Changing a nanobody against a Schistosoma DUF6451 domain-containing protein

The target is a DUF6451 domain-containing protein from Schistosoma: MEDVKTFTYLGSMIDERGGSDADVKARTSKARATYLQLRNVWNSEQLSTNTRVRIFNTNVKTVLLYGAETWRTTKAIIQKIQMFINSCLRKILQIRWPNTINNNVLWERTNQIPVEEEIRRKRWKWIGHT

The starting nanobody, numbered sequentially along its chain, is: EVQLLESGGGLVQPGGSLRLSCAASGFNLSDYGSSWVRQAPGKGPEWVSGIDWFLGEIYYADSVKGRFTISRDNSKNTLYLQMNSLRAEDTAVYYCAKEDDYGGYPSIDYRGQGTLVTVSS

Structure prediction before any mutation:
């Protein structure tokens, strides 16, 4: 455990972002577990892509973004959350290299917006602006 | 800075075996998906095998399925490709590649210098 202090100080992020970073890590872990629990949904030949995306939005993405309106988000945090979402969506669409698509096409096909915008919209609703 | 260093290539007879290694620095392999991509002389790049970031699921191109095995050692931050039953058409420069910063897509721009595998009598 001597390495705990060294590990803690390898990244300055811990001093600046302890609460929000810990919440994001806990959220991504729970969202990953939820995605894995629904593995039969993603592998089902009977479900349409639109249905799989809807199930992802209501079950996995909801867990991922729970409480996001209160986060102090950095660019690094936004990128990590966006990576999670994009990885799931590509798996649902069965998109692999070399038959890949850029993020804009991915988001159009799955009726998604960038996660930074989603978080911005959640903050708007949370504050009560209309 | 992201760096990937492939090694283990060489000359081997058809039916032989090689094990490729890719040492990663500047990022953790467990935080990103990674894959092996190869490029034969005069041809475009071909994806060979990958481990995704999110689930750790392993995938293979049909051309290598059953003959190649991808693995990684997170404690050494190293990706491996065990190649068995090698054929002349496996001759290529082999690169390891990291997924881009947005996940789910291996990028040729995040690769090492490659290691040459030659399968020849």
């Amino acid at each position: 455990m001597e390495d705990v202090k060294t590990f803690t100080y390898l990244g300055s992020m811990i001093d600046e972002r302890g609460g929000s970073d810990a919440d994001v890590k806990a959220r991504t872990s729970k969202a990953r577990a939820t995605y894995l629990q629904l593995r039969n949904v993603w592998n089902s030949e009977q479900l349409s892509t639109n249905t799989r995306v809807r199930i992802f939005n209501t079950n996995v993405k909801t867990v991922l973004l729970y409480g996001a309106e209160t986060w102090r988000t950095t660019k690094a945090i936004i990128q990590k959350i966006q990576m999670f979402i994009n990885s799931c969506l590509r798996k649902i669409l069965q998109i692999r290299w070399p038959n890949t698509i850029n993020n804009n096409v991915l988001w159009e096909r799955t009726n998604q917006i960038p996660v930074e915008e989603e978080i911005r919209r959640k903050r708007w609703k949370w504050i009560g602006h209309t | 800075e992201v760096q990937l260093l492939e090694s283990g290539g060489g000359l081997v007879q058809p039916g032989g075996s090689l094990r490729l290694s890719c040492a990663a620095s500047g990022f953790n392999l467990s935080d990103y998906g990674s894959s092996w991509v190869r490029q034969a002389p005069g041809k475009g790049p071909e994806w060979v095998s990958g481990i995704d970031w999110f689930l750790g699921e392993i995938y293979y191109a049909d051309s290598v399925k059953g003959r190649f095995t991808i693995s990684r050692d997170n404690s050494k931050n190293t990706l491996y490709l065990q190649m068995n039953s090698l054929r002349a058409e496996d001759t290529a420069v082999y690169y390891c590649a990291k997924e881009d910063d947005y996940g789910g897509y291996p990028s040729i721009d995040y690769r090492g210098q490659g290691t040459l595998v030659t399968v020849s009598s």

All structures and effects here are computed predictions, and real binding may differ.

What does F54M+Y59W+G104L do to the starting nanobody?

Prediction: The mutant scores below the start, which remains the baseline. Neither has a reliable placement on the target, so contacts cannot explain the effect of these CDR2 and CDR3 changes.

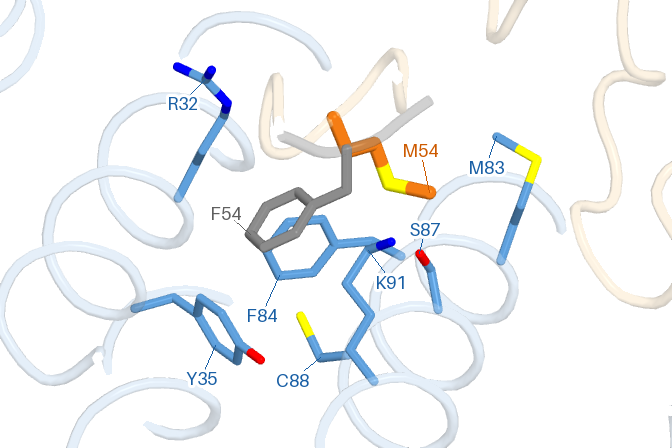
F54M near target Tyr35, Phe84 and Lys91, with the old side chain gray, the new one orange and target residues blue. Dashes in these pictures mark polar contacts in a single prediction; the discussion ignores those that don't recur across predictions.

How does D52I+G104E+Y105H fare?

Prediction: It also scores below the baseline. CDR2 loses an acid and CDR3 gains one, but the binding position stays too uncertain to suggest a cause.

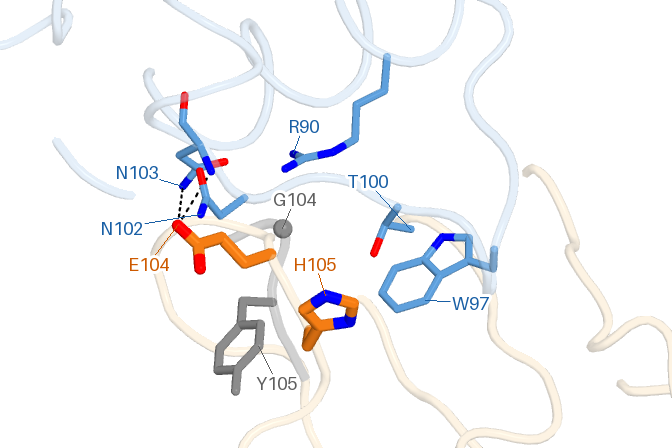
G104E+Y105H near target Arg90, Trp97 and Asn102, with the old binder overlaid on the new pose.

What happens with W53N+E57D+G104P?

Prediction: These changes are predicted to stabilize the complex and become the baseline. A defined pose emerges: in CDR2, Asn53 hydrogen bonds to target Ser87 and Asp57 forms a salt bridge with target Lys91. In CDR3, Pro104 pairs backbone to backbone with target Asn103. Proline may stiffen the loop, but no change can be credited alone.

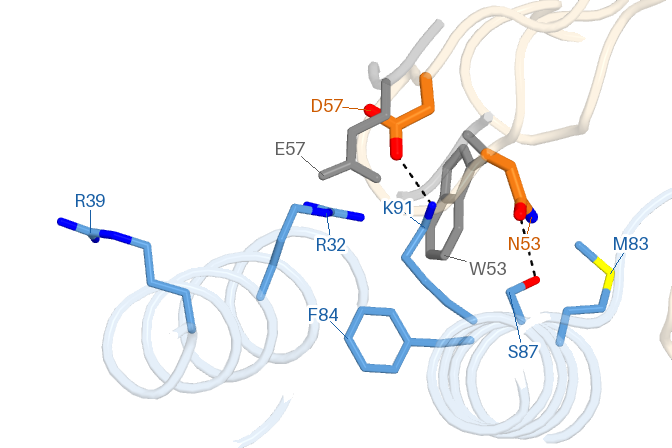
W53N+E57D near target Arg32, Ser87 and Lys91.

What does L55I+Y102N do?

Prediction: The mutant scores below the baseline, and its pose is uncertain. Binder Leu55 had rested against target Arg32, Leu36 and Lys91, and binder Tyr102 against target Gln79, Gln82 and Met83. Altered branching or the missing ring may spoil that fit.

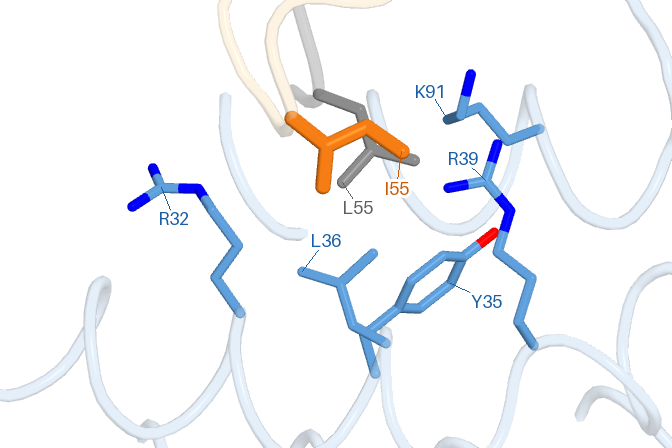
L55I near target Arg32, Leu36 and Lys91.

How about D57H+Y59R in CDR2?

Prediction: The pair is expected to destabilize the complex, leaving no dependable pose. In the baseline, target Lys91 takes a salt bridge from binder Asp57 and a hydrogen bond from binder Tyr59. Removing the acid and adding a positive charge plausibly disfavors this basic patch.

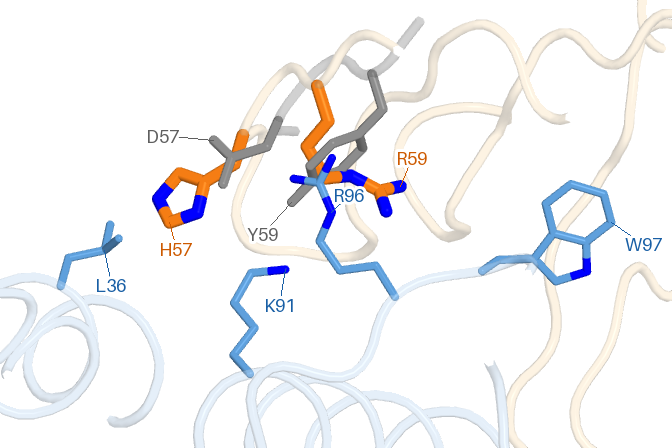
D57H+Y59R near target Lys91, Arg96 and Trp97.

What follows from G103A+Y105F in CDR3?

Prediction: This scores below the baseline, without a clear placement. The backbone of binder Gly103 had bonded to target Asn103, while binder Tyr105 lay against target Asn102. The added methyl may hinder the turn, or the lost hydroxyl may matter.

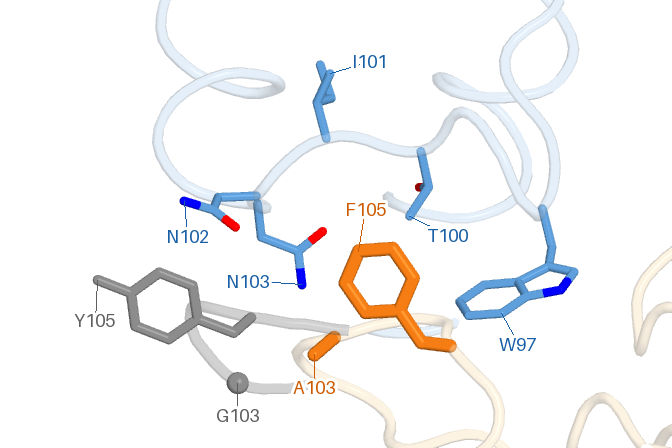
G103A+Y105F near target Asn102 and Asn103, overlaid on the earlier pose.

How does Y59E+Y102L compare?

Prediction: It scores below the baseline and cannot be placed reliably. Binder Tyr59 had engaged target Lys91 and Arg96, and binder Tyr102 the target helix around Met83. Any charge attraction from glutamate apparently fails to offset losing both rings.

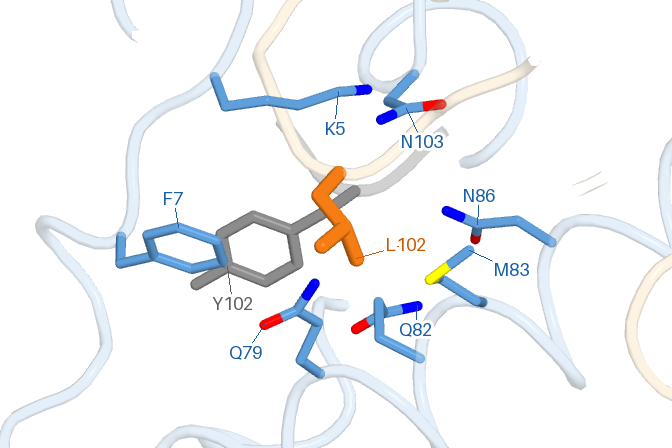
Y102L near target Gln79, Gln82 and Met83.

What is the effect of Y32L+P104H+I108Y?

Prediction: The set is predicted to destabilize the complex, and the pose becomes doubtful. In the baseline, binder Tyr32, Pro104 and Ile108 meet target Met83, Asn103 and Trp97, respectively. Reshaping any of these CDR1 and CDR3 contacts could be responsible.

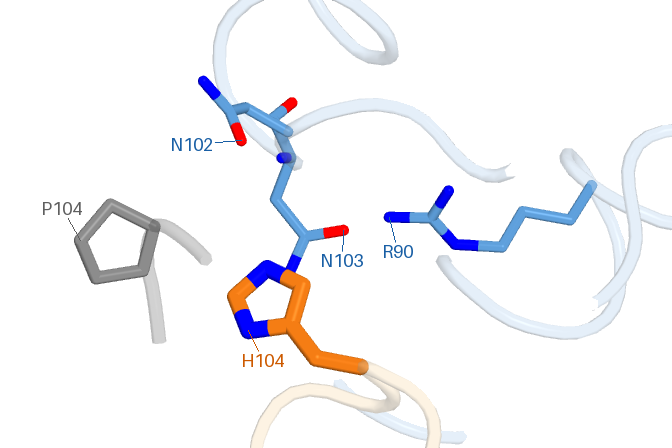
P104H near target Arg90, Asn102 and Asn103, overlaid on the earlier pose.

What happens with F54A+Y105S?

Prediction: The mutant scores above the baseline and replaces it. Binder Ala54 gives up the ring's contacts with target Tyr35 and Phe84, keeps its backbone bond to target Arg32 and adds one to Ser87. Binder Ser105 hydrogen bonds to target Asn102, where tyrosine only rested.

Nearby, binder Asn53 trades its hydrogen bond to target Ser87 for a backbone bond to Arg32. Binder Asp57 gains a salt bridge to target Arg39 and binder Pro106 reaches target Arg90, though some other contacts disappear. Smaller side chains may let the loops settle more favorably.

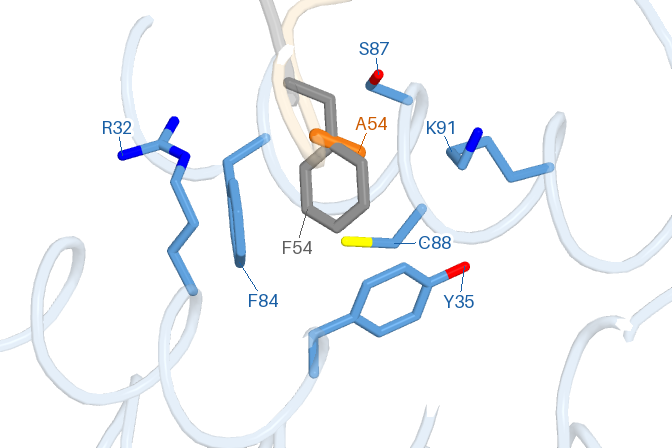
F54A near target Arg32, Tyr35, Phe84 and Ser87.

How does D57S+P106L fare?

Prediction: It scores far below the baseline, with no trustworthy pose. Serine cannot reproduce the salt bridges from binder Asp57 to target Arg39 and Lys91. Leucine may also disturb the fit of binder Pro106 against target Arg90, Trp97, Thr100 and Ile101.

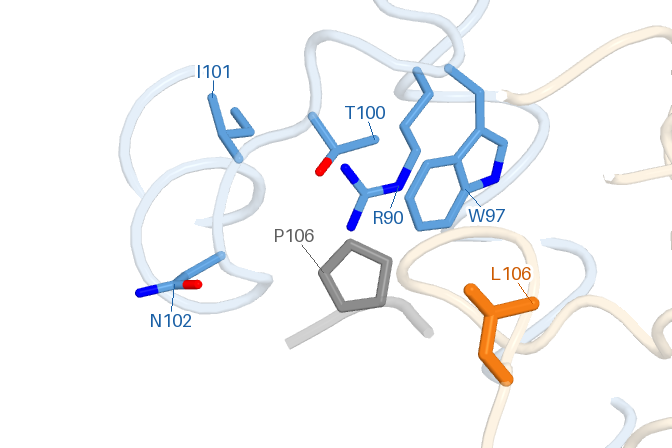
P106L near target Arg90, Trp97 and Ile101, overlaid on the earlier pose.

What about G26W+N53Y+A54Y?

Prediction: These changes are expected to destabilize the complex greatly, and the placement is unresolved. Binder Gly26 had no lasting target contact, whereas binder Asn53 and Ala54 sat against target Ser87. Crowding by tyrosine at position 54 is a plausible cause, though it is not tested alone.

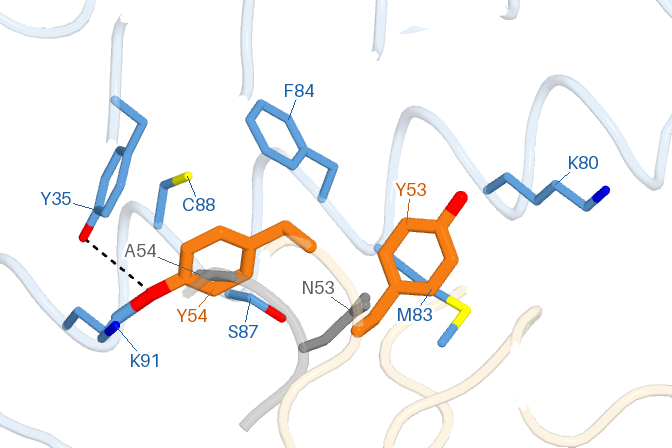
N53Y+A54Y near target Phe84, Ser87 and Cys88.

What does L55K+D100W+P104S do?

Prediction: The mutant scores far below the baseline and lacks a reliable pose. Binder Leu55 had nestled among target Tyr35, Leu36 and Lys91, where a positive charge is probably unwelcome. Replacing binder Asp100, which grazed the target, or Pro104, which bonded through its backbone, may contribute.

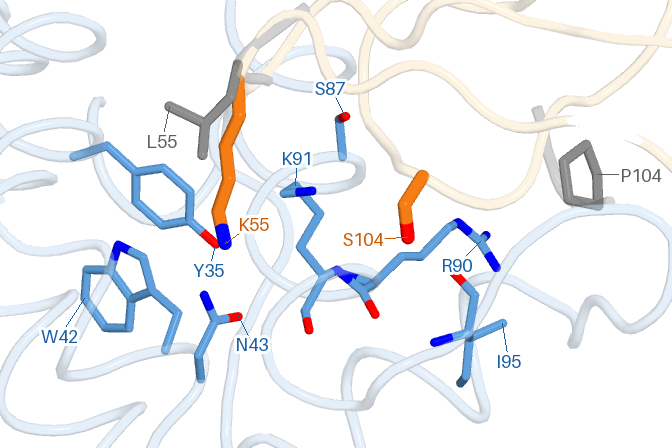
L55K+P104S near target Tyr35, Arg90 and Lys91, overlaid on the earlier pose.

How does E99L+S107T in CDR3 compare?

Prediction: It scores below the baseline. Binder Leu99 still lies against target Trp97, as glutamate did, but binder Thr107 loses serine's faint contact with that ring. The salt bridge from binder Asp52 to target Lys91 also disappears, suggesting an indirect cost.

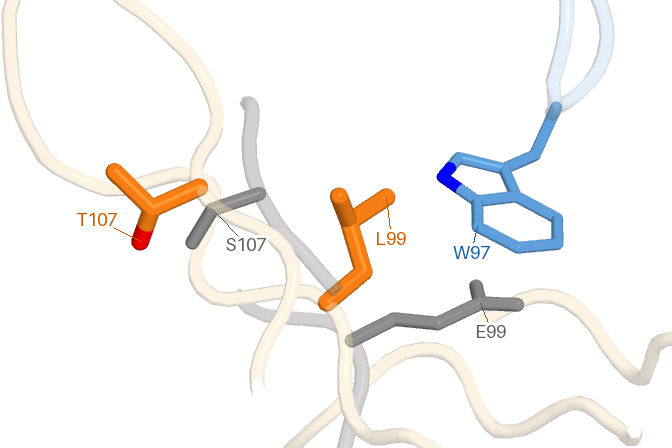
E99L+S107T near target Trp97.

What follows from D31Y+E99D?

Prediction: The pair is predicted to destabilize the complex strongly, leaving its arrangement uncertain. Tyrosine removes the charge that paired binder Asp31 with target Lys80, and shortening binder Glu99 may weaken its contact with target Trp97.

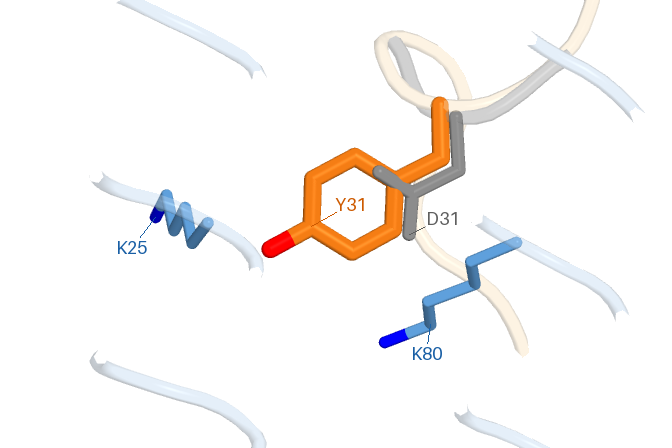
D31Y near target Lys25 and Lys80, overlaid on the earlier pose.

What is the effect of N53Y+P104D?

Prediction: It scores about level with the baseline, which is kept. Binder Tyr53 loses the backbone bond to target Arg32 but spreads over target Met83, Phe84 and Ser87, perhaps compensating. Binder Asp104 retains the backbone bond to target Asn103, so that bond does not require proline.

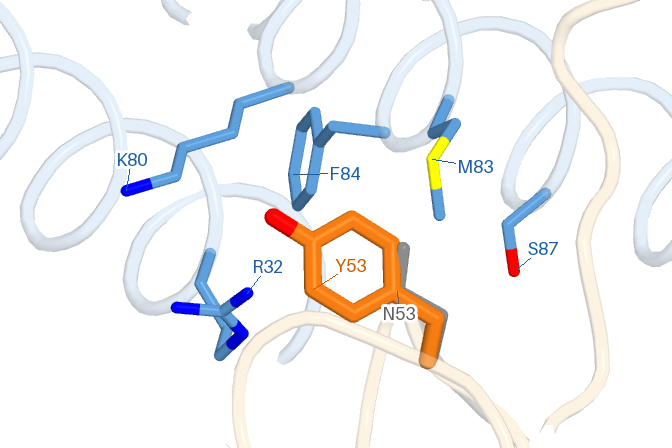
N53Y near target Met83, Phe84 and Ser87.

How about D31E+N53H+P106F?

Prediction: This mutant scores far below the baseline. Binder Glu31 keeps the salt bridge to target Lys80, but binder His53 leaves target Arg32 and Ser87 for Met83. Binder Phe106 touches only target Thr100, and binder Ser105 loses its bond to target Asn102. These losses may add up.

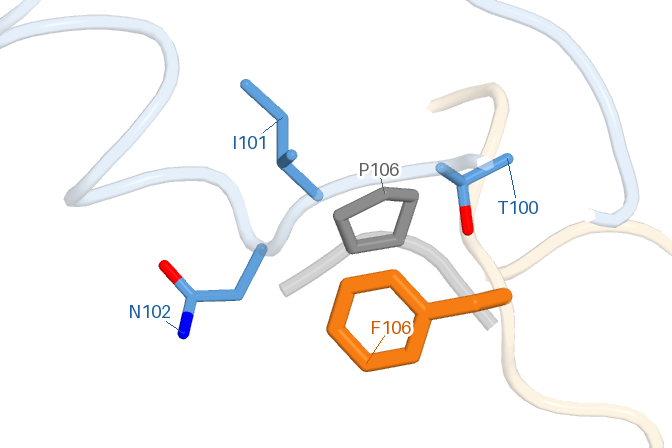
P106F near target Thr100, Ile101 and Asn102, with the old binder overlaid on the new pose.

What does D100N+P106Y do?

Prediction: The modelled stability is essentially unchanged, and the baseline stays. Binder Asn100 makes no lasting contact. Binder Tyr106 loses proline's contacts with target Trp97 and Ile101 but forms a backbone bond to target Asn102, which binder Ser105 releases. A new backbone bond from binder Pro104 to target Asn104 may help balance the exchange.

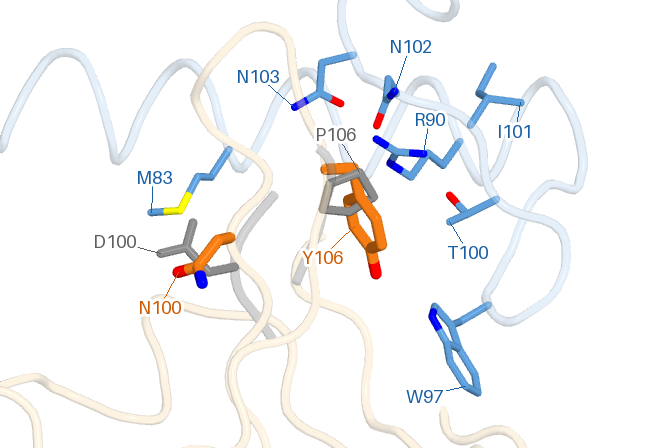
D100N+P106Y near target Met83, Arg90, Thr100 and Asn102.

How does G56Y+I58T in CDR2 fare?

Prediction: It scores far above the baseline and is carried forward. Neither position had a steady target contact. Now binder Tyr56 lies against target Arg32 and hydrogen bonds to it, while binder Asn53 gains a backbone bond to target Ser87. An aromatic ring bearing a hydroxyl suits arginine's flat, charged group, although binder Thr58, still out of contact, may help indirectly.

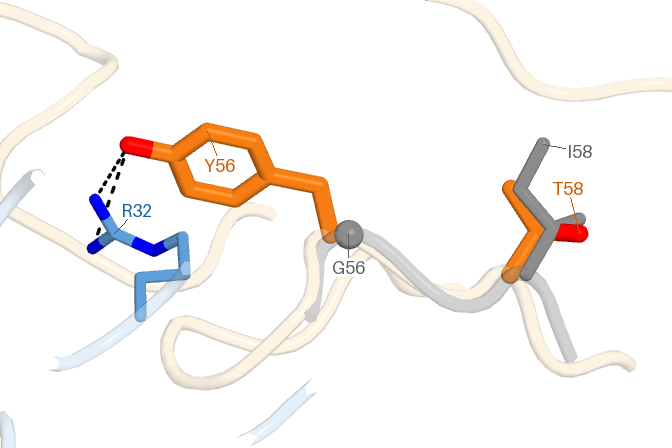
G56Y+I58T near target Arg32.

The best design, W53N+F54A+G56Y+E57D+I58T+G104P+Y105S, scores far above the start and has a confidently predicted interface: EVQLLESGGGLVQPGGSLRLSCAASGFNLSDYGSSWVRQAPGKGPEWVSGIDNALYDTYYADSVKGRFTISRDNSKNTLYLQMNSLRAEDTAVYYCAKEDDYGPSPSIDYRGQGTLVTVSS

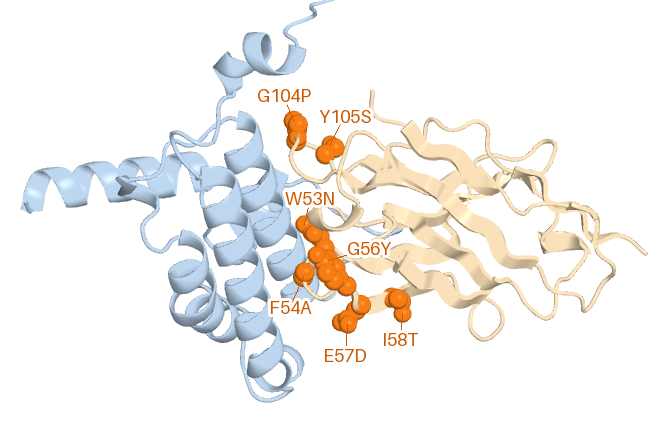
The final complex, with the target pale blue, the binder pale orange and side chains that differ from the start as orange spheres.

What does this target want from a binder?

The predictions favor acids facing its basic residues: binder Asp31 at target Lys80, Asp52 at target Lys91, Asp57 at target Arg39 and Lys91, and Asp101 at target Arg90. They also favor binder tyrosines at 56 against target Arg32, at 59 against target Lys91 and Arg96, and at 32 and 102 against target Met83.

In CDR2, a small residue at 54 and leucine at 55 appear to suit the target helices. CDR3 holds target Asn103 through its backbone and target Asn102 through the small, polar Ser105, while binder Trp47, Glu99, Pro106 and Ile108 surround target Trp97.

Binder positions 53, 104 and 106 accept some alternatives, depending on accompanying changes. Although every mutant combines changes, the predictions argue against removing the salt-bridging acids, putting positive charge near target Lys91, adding bulk at binder position 54 or giving up binder Tyr59 and Tyr102.